Client: Which surface of this Leptospira thioesterase does my minibinder cover?

Target: MQNSKIESRLLQTQEYFTEVRWQEIDQNQHVNNIVFLGYFDEARFRAMTQSGVDMNRLLKELHISPVVTKIELEYKNELTYPEKIRIDSKIRFEGKIKGFHDQYAYRLSDGKLVAVCIAHWFLMDIQKRKPIALSQIGIDPVNPELSSLN

Starting binder: HFIYGAEVRPELDRDGEPVIKVDIRLPDGYSIFITRKGNRLTIRQRYPDYYDNRDFLRAVKRALRAFEEAARRR

Here is the predicted structure of the unmutated complex.
Amino acid sequence: MQNSKIESRLLQTQEYFTEVRWQEIDQNQHVNNIVFLGYFDEARFRAMTQSGVDMNRLLKELHISPVVTKIELEYKNELTYPEKIRIDSKIRFEGKIKGFHDQYAYRLSDGKLVAVCIAHWFLMDIQKRKPIALSQIGIDPVNPELSSLN
Amino acid sequence: HFIYGAEVRPELDRDGEPVIKVDIRLPDGYSIFITRKGNRLTIRQRYPDYYDNRDFLRAVKRALRAFEEAARRR
């Protein structure tokens, strides 16, 4: 699977759909910061898988796991119950090791942006506790469209 | 229970805007740093001793509950 169609999928915006659950609502009937972190975390995992990264192989066979070093989260509008949500996630890179996801959460009832997240991460060899260069899993961080995944 | 210690520091940034910083110490010497500025939240962990993603998220969630109980959230 080494053609341009597969390689360009890495840079495409990846969608993740979910919904607010009743147990996620606080006393004021709002979704709080903690719940948003969970939504964005799941969306990042889904985005990696959807873009062609075999996350199960990385985690279970190669013992390589993402490590989030920084989260920048900004709230735009409230989220209540019931509500359906779309999270758009887009990957980008800096240098040989640093990855990022730029993420946008929209509530589907009126299409408004409710939160924005930038996650900073790198891949770690969990057994050796050392960073992994993105090229070791087929990502070309300089020319991401040339990445060779799978 | 999970948080070993926390320090909350209200400050002003270079533009004079209010910011709240929280330094969270965790078991085994790990640290999480939280900065709240209006509707923005920044969370970091210290290099080179990182929690992996699942433990990091769990620690962040617990730290934020403690922070929200001790400080204004919005």
């Amino acid at each position: 699977m080494q053609n341009s169609k597969i390689e360009s999928r890495l840079l495409q915006t990846q969608e993740y759909f979910t919904e607010v659950r009743w147990q996620e609502i606080d006393q004021n009937q709002h979704v709080n910061n903690i719940v948003f972190l969970g939504y964005f975390d799941e969306a990042r995992f889904r985005a990696m898988t959807q873009s062609g990264v075999d996350m199960n192989r990385l985690l279970k066979e190669l013992h390589i796991s993402p490590v989030v070093t920084k989260i920048e989260l900004e709230y735009k509008n409230e989220l209540t119950y019931p509500e359906k949500i779309r999270i758009d996630s887009k990957i980008r890179f800096e240098g040989k090791i640093k990855g990022f996801h730029d993420q946008y959460a929209y509530r589907l009832s009126d299409g408004k942006l409710v939160a924005v997240c930038i996650a900073h991460w790198f891949l770690m060899d969990i057994q050796k506790r050392k960073p992994i260069a993105l090229s070791q899993i087929g990502i070309d961080p300089v020319n991401p469209e040339l990445s060779s995944l799978n | 229970h999970f948080i070993y210690g926390a320090e909350v520091r209200p400050e002003l940034d270079r533009d004079g805007e209010p910011v709240i910083k929280v330094d969270i110490r965790l078991p085994d010497g790990y640290s999480i740093f939280i900065t709240r500025k209006g509707n923005r939240l920044t969370i970091r962990q210290r290099y080179p001793d990182y929690y992996d993603n699942r433990d990091f998220l769990r620690a962040v969630k617990r730290a934020l509950r403690a922070f929200e109980e001790a400080a204004r959230r919005r």

Consultant: It covers an exposed strand edge and the helix beside it. The binder's fourth strand pairs with the target between T69 and Y75, while its helix lies against target I34, L37 and D41. All structures and binding effects here come from computation rather than measurement.

Client: Is the Q45D/F56V/R74I mutant predicted to bind less well than the starting design, our first reference?

Consultant: Yes, far less well, with no reliable binding arrangement. In the reference, binder Q45 hydrogen-bonds to the backbone of target V68, and F56 rests on target V68 and I71. R74 has no lasting contact. Shortening the two interface side chains probably hurts, though their effects can't be separated.

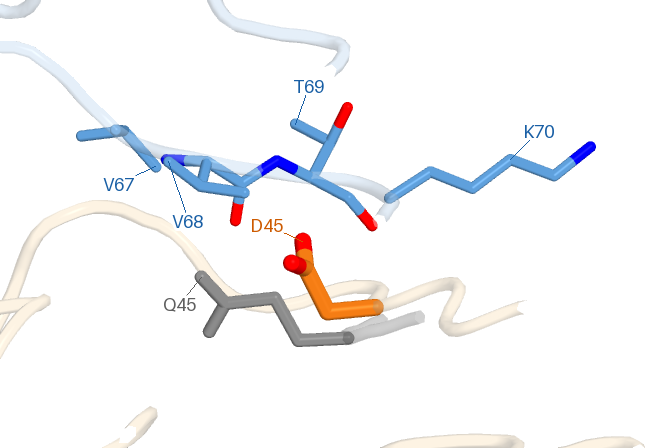
Q45D, overlaid on the earlier design's pose near target V67 to K70, with the old side chain gray, the new one orange and target residues blue. These views use one predicted model apiece and draw its polar contacts as dashes; the text goes by what most predictions agree on, which may be fewer bonds.

Client: Would I regret ordering R36K?

Consultant: Not really; predicted binding is about the same. Neither arginine nor lysine at this third-strand position keeps hold of the target, so the reference stays.

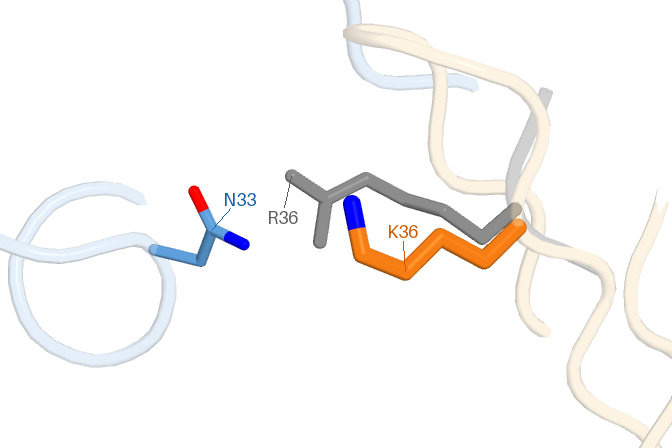
R36K beside target N33.

Client: Predict how R44Y/F56S affects complex formation.

Consultant: It is predicted to be disfavoured. Binder Y44 lies against target K70 as arginine did, but S56 loses the hydrophobic contacts with target V68 and I71. Binder Y50 also leaves target V67 and T69. The small, polar serine is the likelier cause.

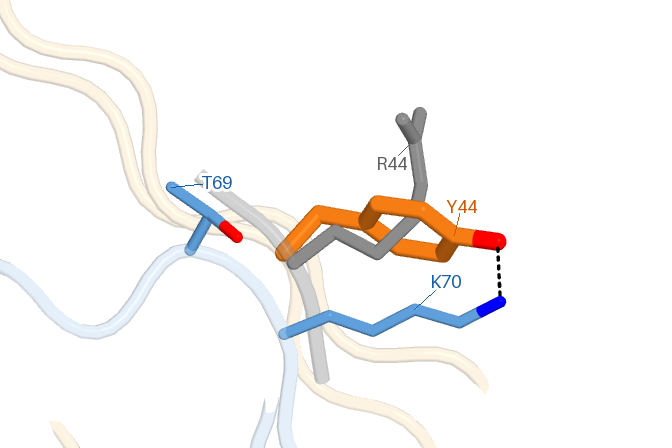
R44Y with target T69 and K70.

Client: Tighter or looser after R36L?

Consultant: Neither, in the prediction. Leucine finds no stable partner either, so this binder position seems indifferent to losing its charge.

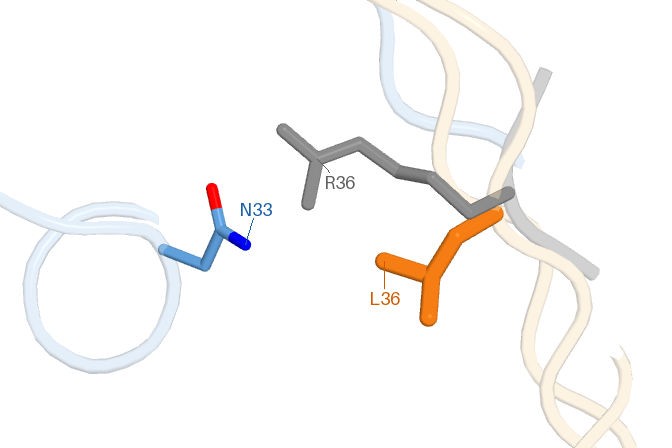
R36L beside target N33.

Client: Does N53A bind less well than the reference?

Consultant: No, it is predicted to bind better and becomes the reference. In the binder's helix, N53 hydrogen-bonded to target D41 and touched target P66 and V68. Alanine keeps the P66 contact and adds a backbone hydrogen bond to it, while binder D52 gains a bond to target S65. The smaller side chain may let the helix sit closer.

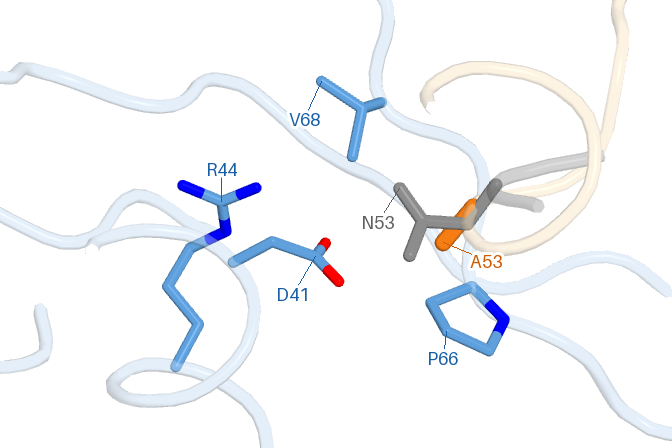
N53A among target D41, R44, P66 and V68.

Client: Is F56H/L64M an order I'd regret?

Consultant: Probably; predicted binding is far worse, and no convincing complex forms. Binder F56 covered target V68, and L64 covered target I34. Histidine's more polar ring may suit that greasy surface poorly, but methionine could share the blame.

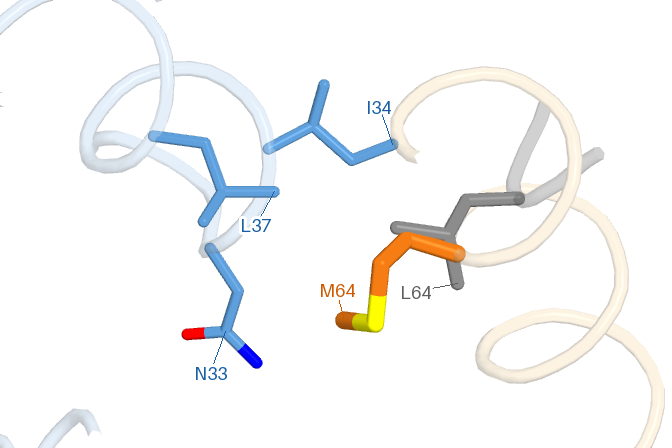
L64M near target N33, I34 and L37.

Client: What does L64A do to complex formation?

Consultant: It is predicted to disfavour it. Alanine only grazes target I34, and binder L41 loses contact with target N33. This part of the binder's helix apparently needs leucine's reach.

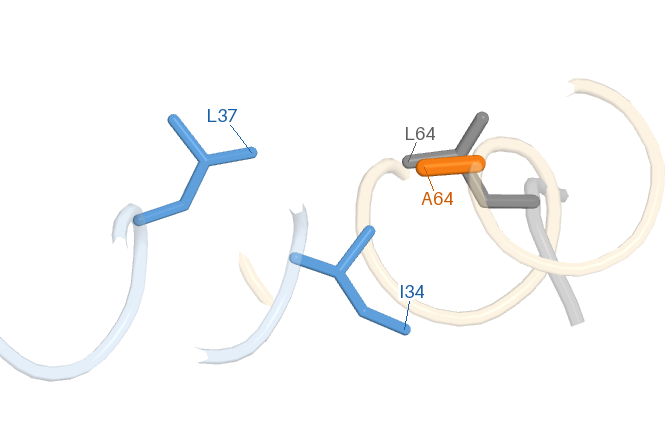
L64A with target I34 and L37.

Client: Tighter or looser with F56E?

Consultant: Much looser, by prediction, with no dependable placement on the target. This substitution isolates binder position 56: a carboxylate replaces the ring on target V68, and burying a charge there is probably costly.

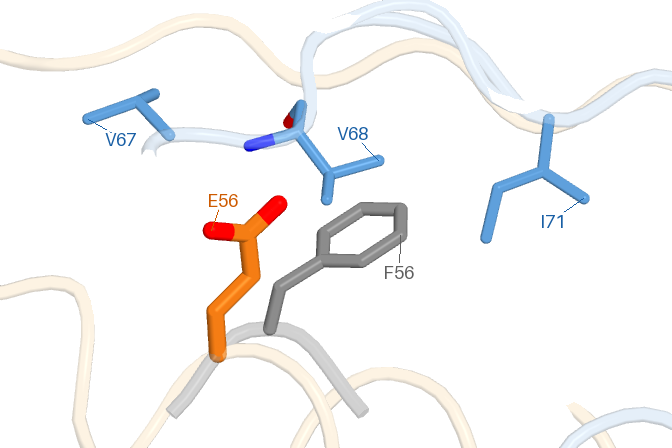
F56E near target V67, V68 and I71.

Client: Does P48D/L57F bind less well than the reference?

Consultant: Yes, it is predicted to. Binder P48, in a loop, only brushed target R129, and aspartate makes no lasting contact. F57 keeps leucine's contact with target L37 but trades target D41 for G38. The rigid ring may fit poorly, or the loop may miss its proline.

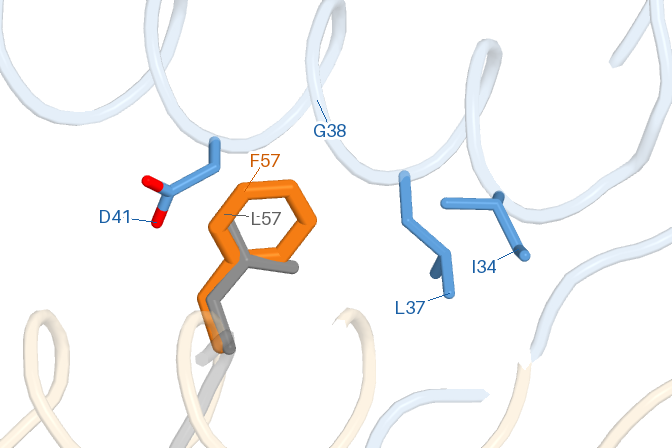
L57F among target I34, L37, G38 and D41.

Client: Would I regret R44E/A70I?

Consultant: No, predicted binding improves, and both substitutions enter the reference. Binder E44 lies against target K70 as arginine did, but now the charges are opposite, which plausibly helps. Binder position 70 stays off the interface, though isoleucine could contribute indirectly.

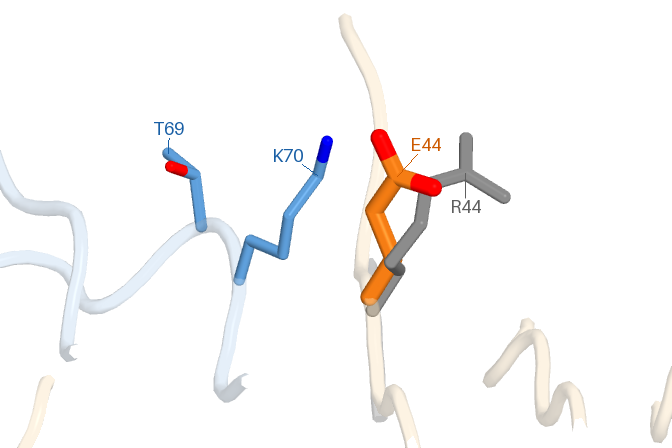
R44E with target T69 and K70.

Client: Predict complex formation for Q45F.

Consultant: It is predicted to be strongly disfavoured. Phenylalanine keeps the backbone pairing with target T69 and touches target V68, but cannot make glutamine's side-chain hydrogen bond to the V68 backbone. Binder Y47 takes up that bond, and Y50 leaves target V67, T69 and F122. The ring seems to disturb the adjoining binder loop.

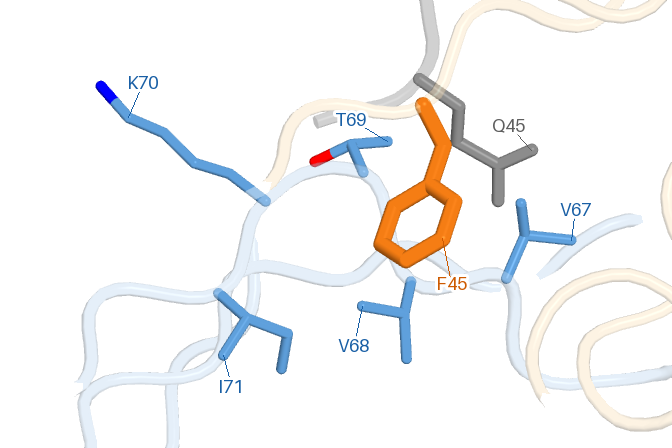
Q45F along target V67 to I71.

Client: Tighter or looser after F56Q?

Consultant: The prediction is far looser. Glutamine hydrogen-bonds to the backbone of target P66 and V68 and touches V67, but the ring's packing on target V68 and I71 is gone, and binder A53 loses target P66. New hydrogen bonds apparently cannot replace that hydrophobic fit.

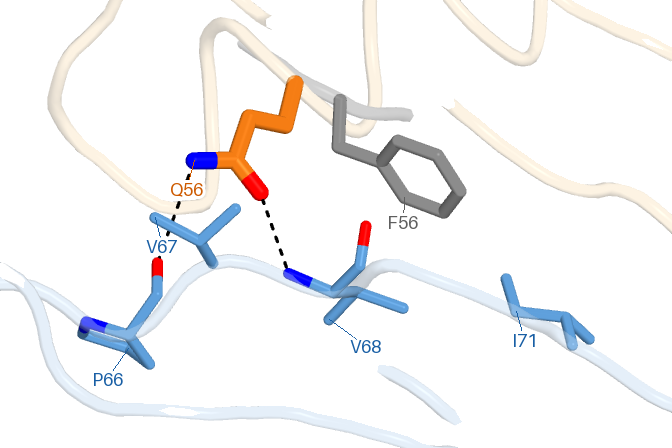
F56Q near target P66, V67, V68 and I71.

Client: Does D49R/D52L/L57M bind less well than the reference?

Consultant: No, it is expected to bind better, so all three carry forward. In the binder's loop, D52 only skimmed target S65 to V67, whereas leucine nestles against target S65 and I126. M57 touches target D41 as well as L37, and R49 has no firm partner. Better packing is a plausible reason, but no substitution can take sole credit.

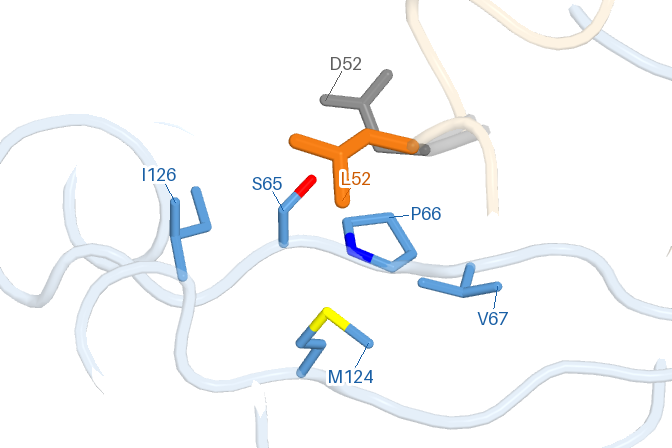
D52L among target S65, P66, V67, M124 and I126.

Client: Is K61I something I'd regret?

Consultant: No, it improves predicted binding and joins the reference. Both side chains reach from the binder's helix to target I34, but isoleucine offers an uncharged, hydrophobic partner. That seems to outweigh contacts lost elsewhere, including binder F56 with target I71.

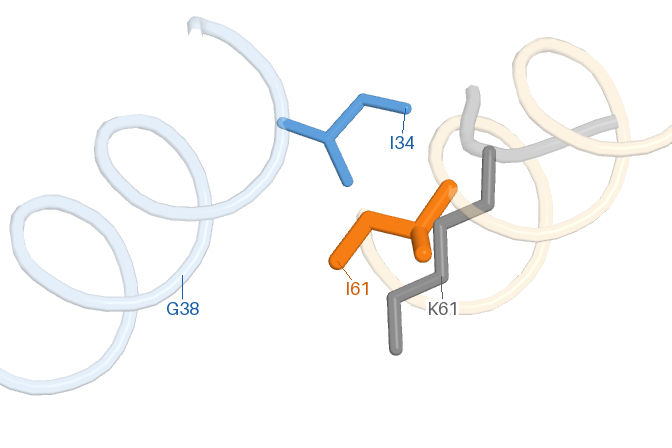
K61I with target I34 and G38.

Client: How does R40Y/L52A affect complex formation?

Consultant: It is predicted to be disfavoured. Binder Y40 keeps arginine's contact with target E74 and adds a hydrogen bond, and binder E44 gains a salt bridge to target K70. But A52 loses target I126 and only brushes S65 to V67. Lost leucine packing may be responsible, as may removing the positive charge beside target E74.

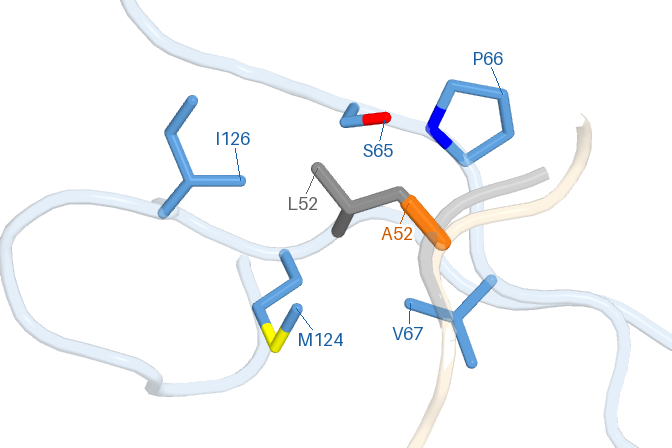
L52A among target S65, P66, V67, M124 and I126.

Client: Tighter or looser with L12K?

Consultant: Looser, in the prediction, so the reference stands. Neither side chain on the binder's first strand holds the target. Binder Y50 and F56 even regain target T69 and I71, and binder R49 moves away from the like-charged target R129, so the contacts don't explain this result.

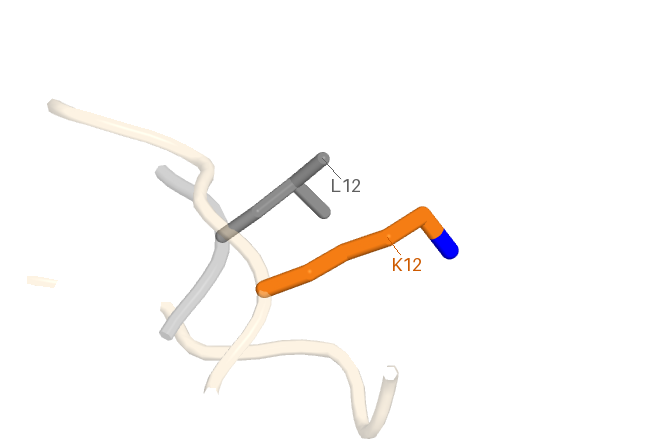
L12K, with no target residue close enough to draw.

Client: Which design is best overall?

Consultant: The one carrying R44E/D49R/D52L/N53A/L57M/K61I/A70I. It is predicted to bind far better than the start, with a confidently modelled interface.

Final binder: HFIYGAEVRPELDRDGEPVIKVDIRLPDGYSIFITRKGNRLTIEQRYPRYYLARDFMRAVIRALRAFEEIARRR

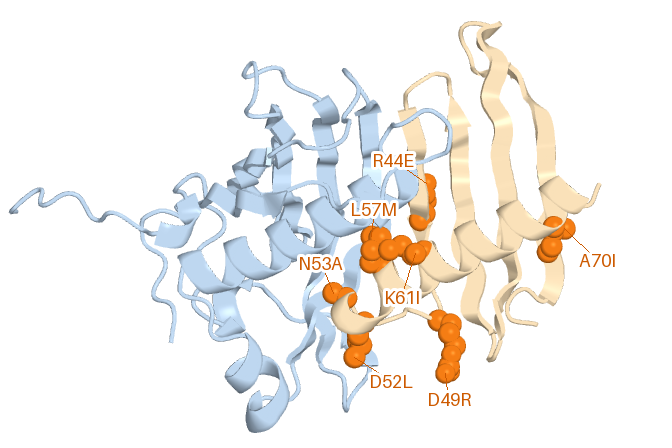
The whole final complex, with the target pale blue, the binder pale orange and side chains that differ from the start as orange spheres.

Client: So what does this target want from a binder?

Consultant: The predictions favor a strand paired with the target's exposed edge, through binder N39, L41, I43 and Q45, with glutamine's side chain bonding to the backbone of target V68. Alongside, they favor a hydrophobic helix face: F56 on target V68, I61 and L64 on target I34, and a small alanine at 53 against target P66. In the loop, binder Y50 covers target V67, F122 and M124.

Less certainly, since they arrived with other substitutions, they favor binder E44 beside target K70, L52 against target I126, and M57 on target L37.

They argue against polar or charged replacements for binder F56, phenylalanine at 45, alanine at 64 and lysine at 12. Every mutant that replaced F56 is predicted to bind worse, so keep that ring.